Mutating an antibody Fv against lumazine synthase

The target is bacterial 6,7-dimethyl-8-ribityllumazine synthase: MAVSNLIQPRSRVFAGKRTFTIVASQFNAPYVQGLVNHLTEELRRLAPHGAITLHQVPGAFEIPVVVRELAAKKKADAIIAMAVILKGRTNHAEHLGRSVTDALQRIAVDHGVPVINTVLCLDNETQARERCLQDKINRGTEAARAAVEIASVMSELRRK

The starting Fv, numbered sequentially along each chain, is: VH: QVQLVQSGAEVKKPGSSVKVSCKASGYTSTDLAANWVRQAPGQGLEYLGIIFFRRGHTNYNEKFKGRVTITADKSTSTAYMELSSLRSEDTAVYYCARLVPTPKTIILYEEVWGQGTMVTVSS VL: DVVMTQSPLSLPVTLGQPASISCRSSQSLDPDVINLGVYWFQQRPGQSPRRLIYQVSNRDSGVPDRFSGSGSGTDFTLKISRVEAEDVGVYYCMQESGSLRTFGQGTKLEIK

Backbone model:
């Protein structure tokens, strides 16, 4: 069941420099490409002088170890993890999604680097098209907005 | 596969405006952006600005802010550039260049250029 | 503001010989950045520009192997290993910054 009443984060264009690093799964590539395309388009709008880097991994299970290496280097103002896991007839998708989410949150807290979790566990391809390819409730666009806002929050906290 | 066709040559008087169109044929549902560039006779390339198709966001070269307006119509796959308060030094070929996705990688865009539109500004 | 400075501005070359065009950017670039890259364009006489190289060193589809790009930091180079008659034209480097593009002055390549 989708939650449609959430108040969207307030997004302002940030004129300064930021580094946004994407770690994207190659599994279910058309949907992940939709997420990345919407993310990068919105990042270019919200942070036009920001640098965007991309790392591709075979699947969602490989995302946390790459995110950990990037977080340890402290170069990114936010790291965006992107994957699409379609639920099958087993509970593998739920187990994988939970494992990755737990690892990503631990990495973010341990290294003090924001990690935007866009590792999606979706019921079917209809949801995948809605969340990854279409405009209205695109999770890539939402991830961009969250990334820019949390980077600003962190920058302000560290200023004094 | 994607081809860009621009509107025809125009002769304009100083002080008037010109609106150049750039229409894509072929598959265009995921185009990222259209850039506009001009080239005065015998001169180099000069950038005007960009429009991102999804939300209509624009960014302009400061030299042309206030005189240039870039728009798009997603339903017709057409981008437009309008330059107002024309002067003789605005005489140039105006190009559109569009970023279109390639099917082979997650984030790679091909760049396709239109044929150019000659705009001549003379009394 | 980003400034892209090309040299040489005029490059006469003998057929079959190599050619090299330099471009210096006022803004330093990490090659891993996908949206702040350095690009190379070719404009043959009477034609629209054509992108040859994206993101420093990657050839576009259909660009011959004799074209190569390299560089890092502020210094970038386009090389043509063996110039052919069809390579005559003007070559531009370009850098994106803030979603805007800044072109170099152009290098006119001519056959001696």

All structures and effects described here are computed predictions, and none has been confirmed by experiment.

Round 1 combines VH I106S, VL N35K and VL G98L, and computed binding goes down sharply. In the starting design, VH Ile106 in CDR-H3 lies against target Gln33, Val36 and Gln56. VL Asn35 in CDR-L1 hydrogen-bonds to the backbone of target Gly50 and Ile52, and VL Gly98 in CDR-L3 makes a main-chain hydrogen bond with target Pro48. The variant cannot be placed reliably on the target, so its contacts are unknown. Lost nonpolar surface, disrupted hydrogen bonds and crowding at the former glycine could each contribute. The starting design remains the parent sequence, the best so far and the basis for the next round.

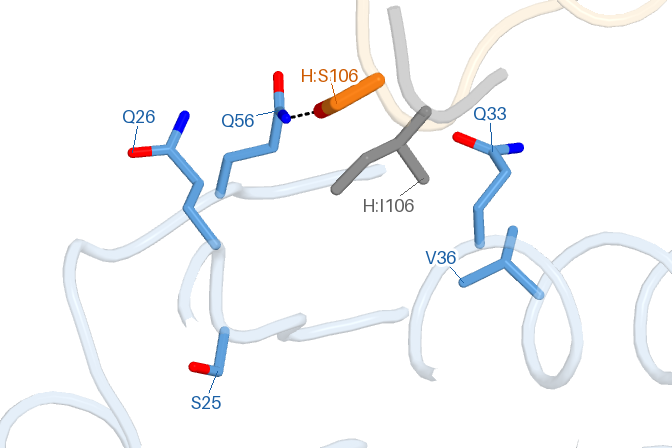
VH I106S among target Ser25, Gln26, Gln33, Val36 and Gln56, with the old side chain in gray, the new one in orange and target residues in blue. In every panel, a dashed line is a polar contact in that particular model; the text follows the consensus of the predictions, so the two can differ.

Round 2 makes VH T105S, which is predicted to be neutral. The backbone hydrogen bond from this CDR-H3 residue to target Gln33 fades to a slight contact. Elsewhere, VH Leu32 leaves target Glu41, and VH Arg55 loses its salt bridge to target Glu42. Neither these contacts nor the threonine methyl group appears essential. The mutation is not kept.

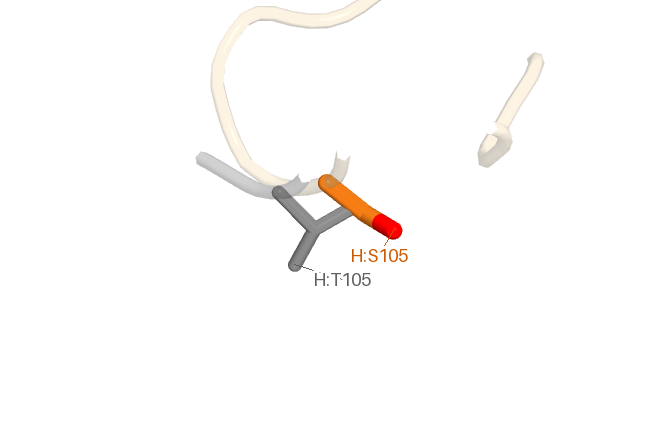
VH T105S, with no target residue close enough to be drawn.

In round 3, VH R54K is predicted to diminish binding. VH Arg54 in CDR-H2 hydrogen-bonds to target His38 and forms salt bridges with target Glu41 and Asp135. Lysine still rests against these residues, but it gives up those polar interactions for a hydrogen bond to target Thr141. Positive charge alone seems insufficient here, probably because the broad guanidinium group of arginine can reach several partners at once, while the compact amine of lysine cannot. Arginine stays.

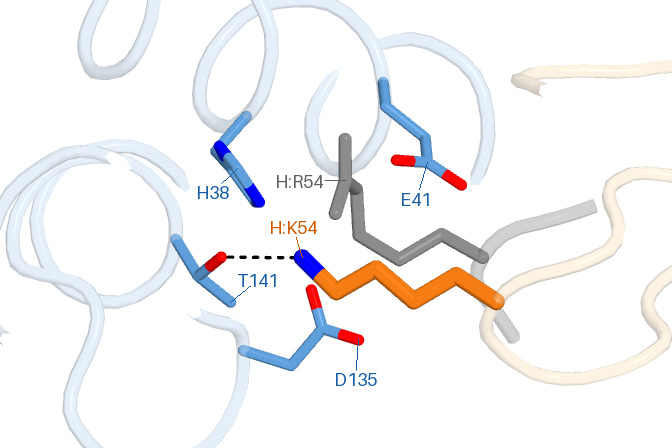
VH R54K beside target His38, Glu41, Asp135 and Thr141.

Round 4 tests VH H57Y, and computed binding is essentially unchanged. Either ring at this CDR-H2 position lies against target Arg45, which suggests that both offer an adequate flat surface to its long side chain. Nearby, VH Arg55 exchanges its salt bridge to target Glu42 for a hydrogen bond to the backbone of target Asp135. The parent sequence is retained.

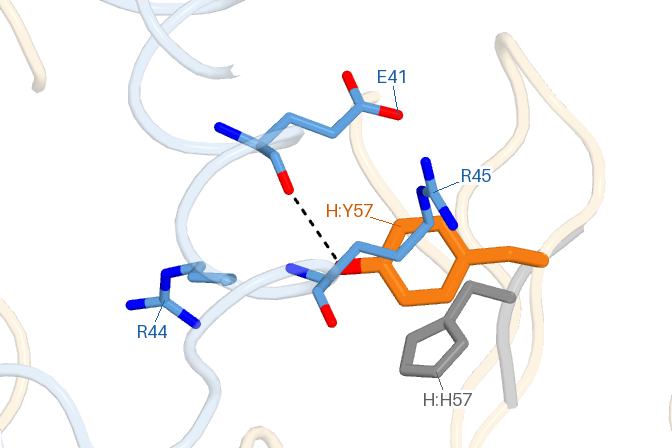
VH H57Y with target Glu41, Arg44 and Arg45.

Round 5 introduces VL V33M, and the predicted effect is negative. VL Val33 in CDR-L1 sits on Ala51 and Thr53 of a target strand. No dependable arrangement of the complex emerges with methionine. A short, branched side chain may suit this close approach to the strand better than a long, flexible one, and valine is kept.

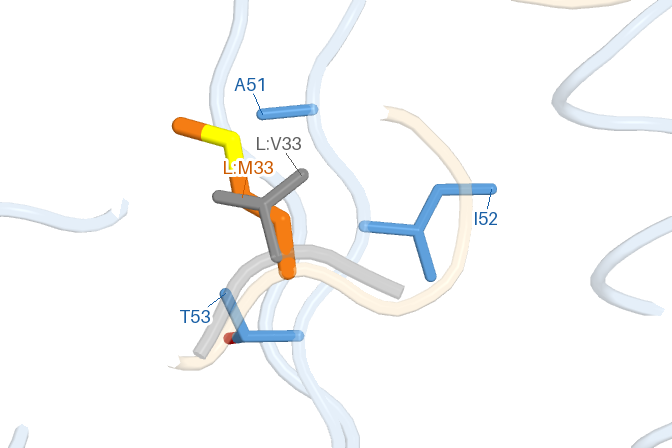
VL V33M next to target Ala51, Ile52 and Thr53.

For VH I106Y, in round 6, the predicted effect is neutral. Tyrosine preserves the backbone hydrogen bond to target Gln33 and the packing against target Gln33 and Gln56, while trading target Val36 for Ala29 and Val32. The site apparently has room for a larger side chain, with the new contacts roughly offsetting the lost one. The parent sequence keeps isoleucine.

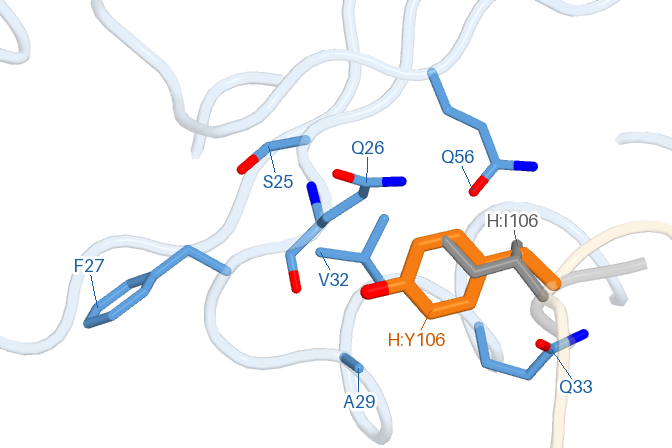
VH I106Y among target residues including Ala29, Val32, Gln33 and Gln56.

Round 7 pairs VH R54K with VH Y109T and is predicted to be strongly deleterious. In the parent sequence, VH Arg54 engages target His38, Glu41 and Asp135, while VH Tyr109 in CDR-H3 hydrogen-bonds to Asn37 on the same target helix. The variant has no trustworthy docked structure. Because the lysine alone costs less in round 3, the threonine probably adds to the damage, perhaps by being too short to reach target Asn37. Both mutations are dropped.

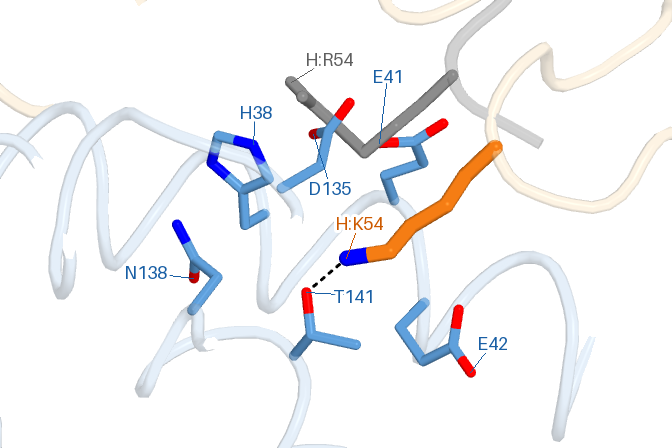
VH R54K with target His38, Glu41, Glu42, Asp135, Asn138 and Thr141.

With VL N35D in round 8, computed binding goes down steeply. The amide of VL Asn35 can donate hydrogen bonds to the target backbone at Gly50 and Ile52. Aspartate has nearly the same shape but lacks the donor group, and it would bring a negative charge close to backbone carbonyl oxygens. This is a plausible cause, although the variant's placement is too uncertain to show it. Asparagine is retained.

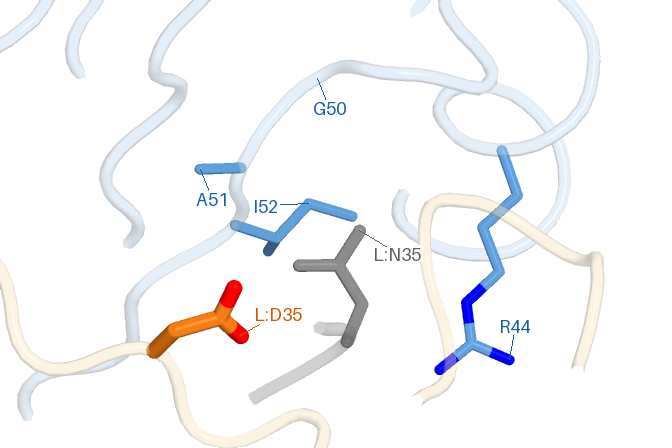
VL N35D, overlaid on the pose of the parent sequence, with target Arg44, Gly50, Ala51 and Ile52.

Round 9 brings together VH R55K, VH Y109F and VL L100H, which are predicted to diminish binding greatly. In the parent sequence, VH Arg55 pairs with target Glu42 but also lies near the positive target Arg145, and VL Leu100 in CDR-L3 has no persistent target contact. Phenylalanine lacks the hydroxyl with which VH Tyr109 can bond to target Asn37. That loss would fit round 7, but neither round isolates it, and this variant yields no reliable complex to inspect. None of the mutations is carried forward.

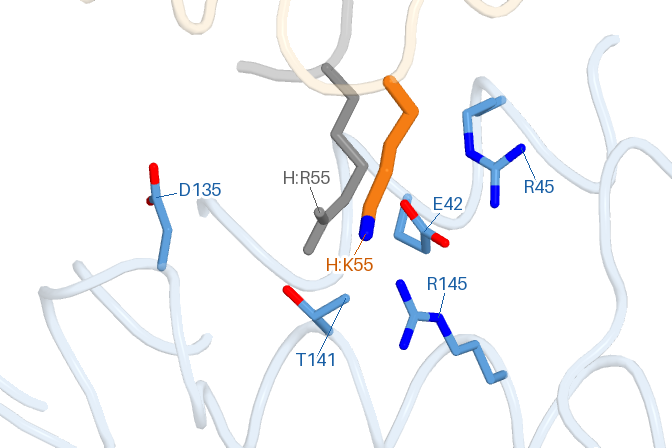
VH R55K near target Glu42, Arg45, Asp135, Thr141 and Arg145.

Round 10 brings together VH H57Y, VH P101S and VL S99N, which are predicted to boost binding. VL Ser99 in CDR-L3 only grazes target Arg44 and Pro48, whereas the longer asparagine lies against target Arg44 and hydrogen-bonds to its backbone. VH Tyr57 keeps the ring contact with target Arg45 and adds hydrogen bonds to target Glu42 and Arg45. VH Ser101 in CDR-H3 just brushes target Asn37, where proline has no lasting contact. Elsewhere, VH Arg55 gains a bond to the backbone of target Asp135, and VL Asn35 loses its packing against target Ala51. Since the tyrosine alone is neutral in round 4, the gain seems to need at least one of its companions, with the asparagine the likelier from its contacts. This variant becomes the parent sequence.

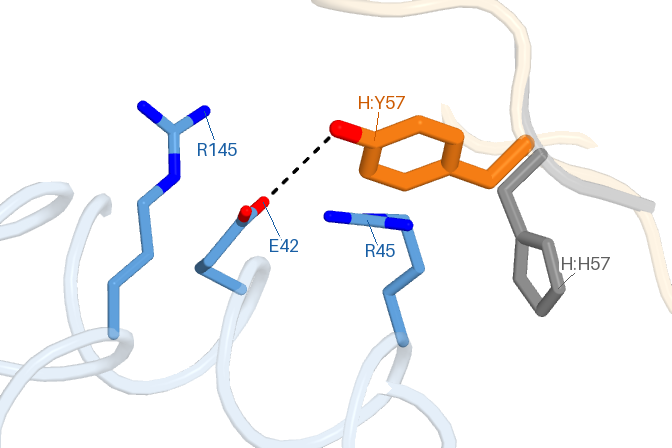
VH H57Y beside target Glu42, Arg45 and Arg145.

In round 11, VH I106L with VL N35T is predicted to be deleterious. VH Leu106 shifts from target Val36 to Leu54 and loses the backbone hydrogen bond to target Gln33. VL Thr35 still bonds to the backbone of target Gly50, but no longer to that of Ile52. New contacts from VH Arg54, VL Ile34 and VL Asn99 evidently do not compensate. The result agrees with a preference for an amide at VL position 35, though the leucine may share the blame. Neither mutation is kept.

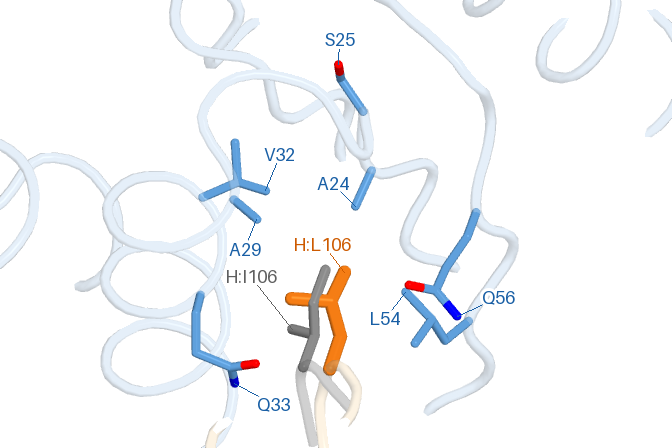
VH I106L among target residues including Val32, Gln33, Leu54 and Gln56.

Round 12 pairs VH R55S with VH T105S, and computed binding goes up. Serine at VH position 55 in CDR-H2 gives up the hydrogen bond to the backbone of target Asp135 and makes only glancing contact with target Glu41 and Arg45, but it removes a positive charge from the vicinity of target Arg145. VH Ser105 and VH Ile106 lose their backbone bonds to target Gln33, while VL Asn99 gains a hydrogen bond to target Arg44. Relief of charge repulsion is a reasonable explanation, given that VH T105S is neutral in an earlier background, but VH R55S is not tested alone. Both mutations enter the parent sequence.

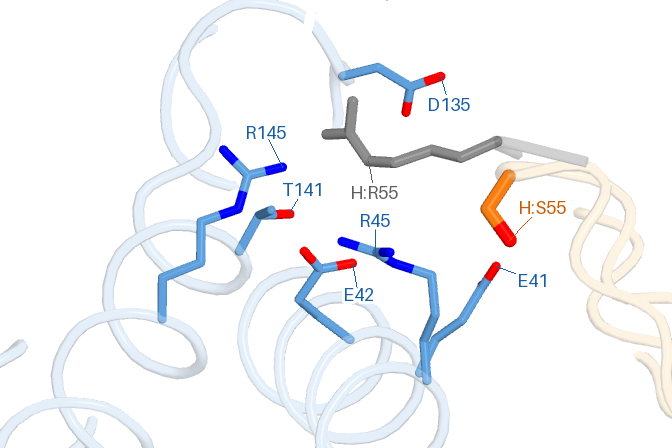
VH R55S with target Glu41, Glu42, Arg45, Asp135, Thr141 and Arg145.

Round 13 makes VH F52Y, and the predicted effect is negative. VH Phe52 in CDR-H2 presses against target Glu41 and Arg44. Tyrosine keeps the glutamate contact but replaces packing against the arginine with a hydrogen bond. Charged side chains have nonpolar stems, and covering them with a plain ring may be worth more than a hydrogen bond that must compete with water. Phenylalanine stays.

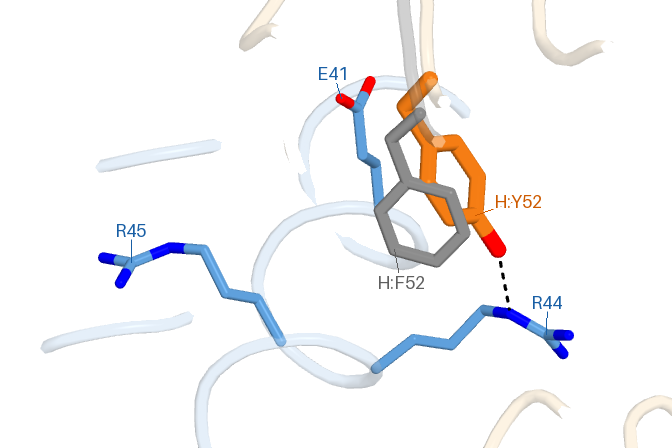
VH F52Y against target Glu41, Arg44 and Arg45.

In round 14, VH F53P is predicted to be beneficial. Neither the old nor the new residue makes sustained contact with the target, so the contacts do not explain the gain. Proline restricts the backbone and might steady CDR-H2 between VH Phe52 and VH Arg54, both of which do engage the target. The mutation joins the parent sequence.

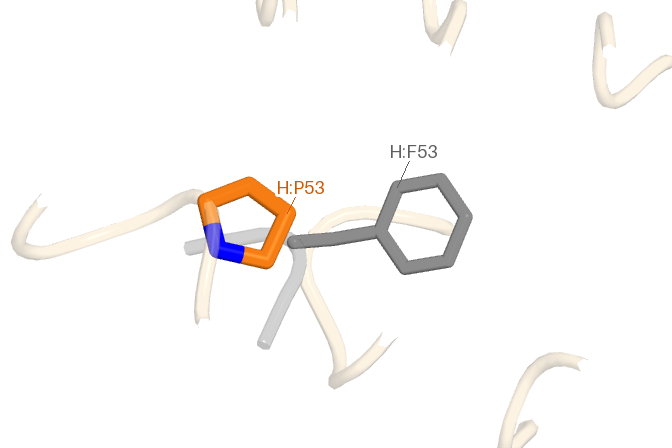
VH F53P, with no target residue near enough to appear.

Round 15 tests VH D31E, which leaves computed binding about level. Both acids at this CDR-H1 position sit near target Asp135, so the extra methylene presumably does little to alter the repulsion between like charges. The parent sequence keeps aspartate.

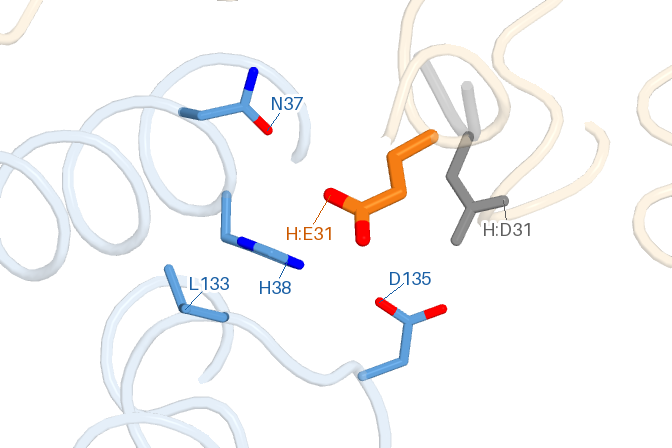
VH D31E near target Asn37, His38, Leu133 and Asp135.

Round 16 combines VH R54L and VH S101D, with a strongly negative predicted effect. VH Leu54 still lies against target His38, Glu41 and Asp135 and makes a backbone hydrogen bond to the glutamate, but the salt bridges and the bond to the histidine are gone. At VH position 101, a faint contact with target Gln33 gives way to an equally faint one with target Arg44. VH Ser55 settles against target Arg45, and VL Leu36 loses target Ala51. As in round 3, packing seems unable to replace the polar network of the arginine, although the added acid may also cost something. Both mutations are discarded.

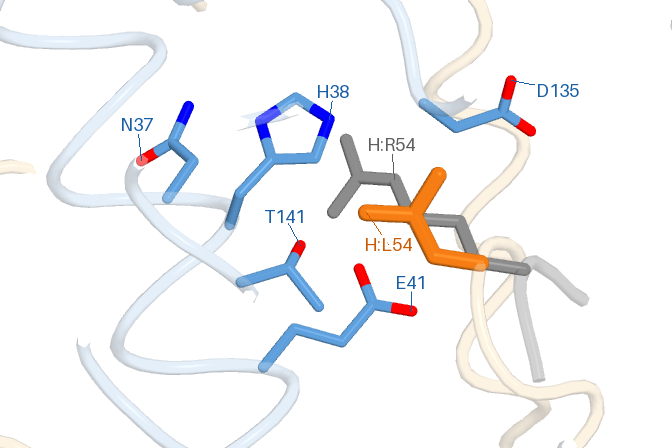
VH R54L beside target Asn37, His38, Glu41, Asp135 and Thr141.

Round 17 introduces VH P103L, which is predicted to be neutral. This CDR-H3 proline has no consistent target contact, and leucine only skims target Gln33, suggesting a peripheral position where added bulk accomplishes little. The parent sequence is unchanged.

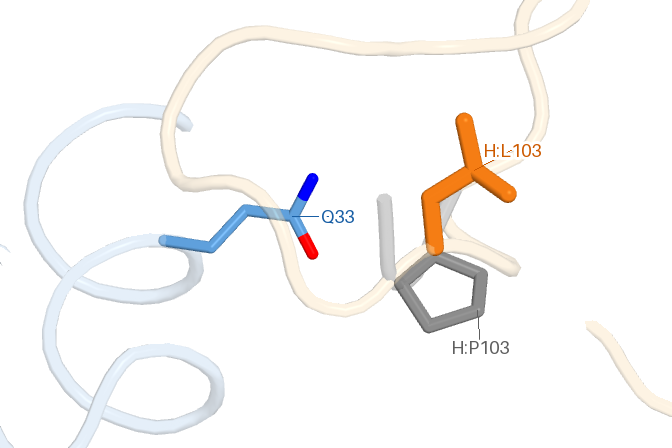
VH P103L with target Gln33.

The best design overall is the parent sequence established in round 14, which carries VH F53P, R55S, H57Y, P101S and T105S together with VL S99N. Its computed binding is far better than that of the starting Fv, and its interface is modelled with confidence.

Its sequence is: VH: QVQLVQSGAEVKKPGSSVKVSCKASGYTSTDLAANWVRQAPGQGLEYLGIIFPRSGYTNYNEKFKGRVTITADKSTSTAYMELSSLRSEDTAVYYCARLVSTPKSIILYEEVWGQGTMVTVSS VL: DVVMTQSPLSLPVTLGQPASISCRSSQSLDPDVINLGVYWFQQRPGQSPRRLIYQVSNRDSGVPDRFSGSGSGTDFTLKISRVEAEDVGVYYCMQESGNLRTFGQGTKLEIK

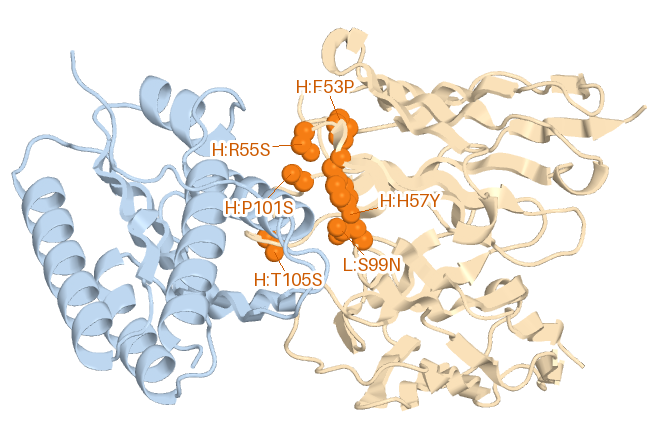
The whole final complex, with the target in pale blue, the Fv in pale orange and the side chains that differ from the start as orange spheres.

The predictions favor a binder that engages both the target helix spanning Val32 to Arg45 and the strand from Gly50 to Gln56. The clearest preferences, each supported by a single mutation, are arginine at VH 54 to link target His38, Glu41 and Asp135, phenylalanine at VH 52 to cover target Glu41 and Arg44, a neutral amide at VL 35 to bond to the strand backbone, and compact valine at VL 33 against target Ala51. Combined mutations give less direct support to tyrosine at VH 109 beside target Asn37, asparagine at VL 99 against target Arg44, and a small, uncharged residue at VH 55 near target Arg145. Proline is favored at VH 53, possibly for loop shape.

In the final model, VH Ile107 and VL Ile34 also cover the nonpolar patch of target Val36, Ile52 and Leu54, while VH Lys74 pairs with target Asp135 and VL Glu96 with target Arg44, although no round probes these binder positions. VH 106 accepts isoleucine or tyrosine, VH 57 accepts histidine or tyrosine, and VH 31, 103 and 105 tolerate the substitutions tried. The predictions argue against placing charge beside the target strand's backbone, giving up the salt bridges of VH Arg54, or trading the packing of VH Phe52 for a hydrogen bond. At these positions even close substitutes, such as aspartate for asparagine, lysine for arginine and tyrosine for phenylalanine, are predicted to diminish binding.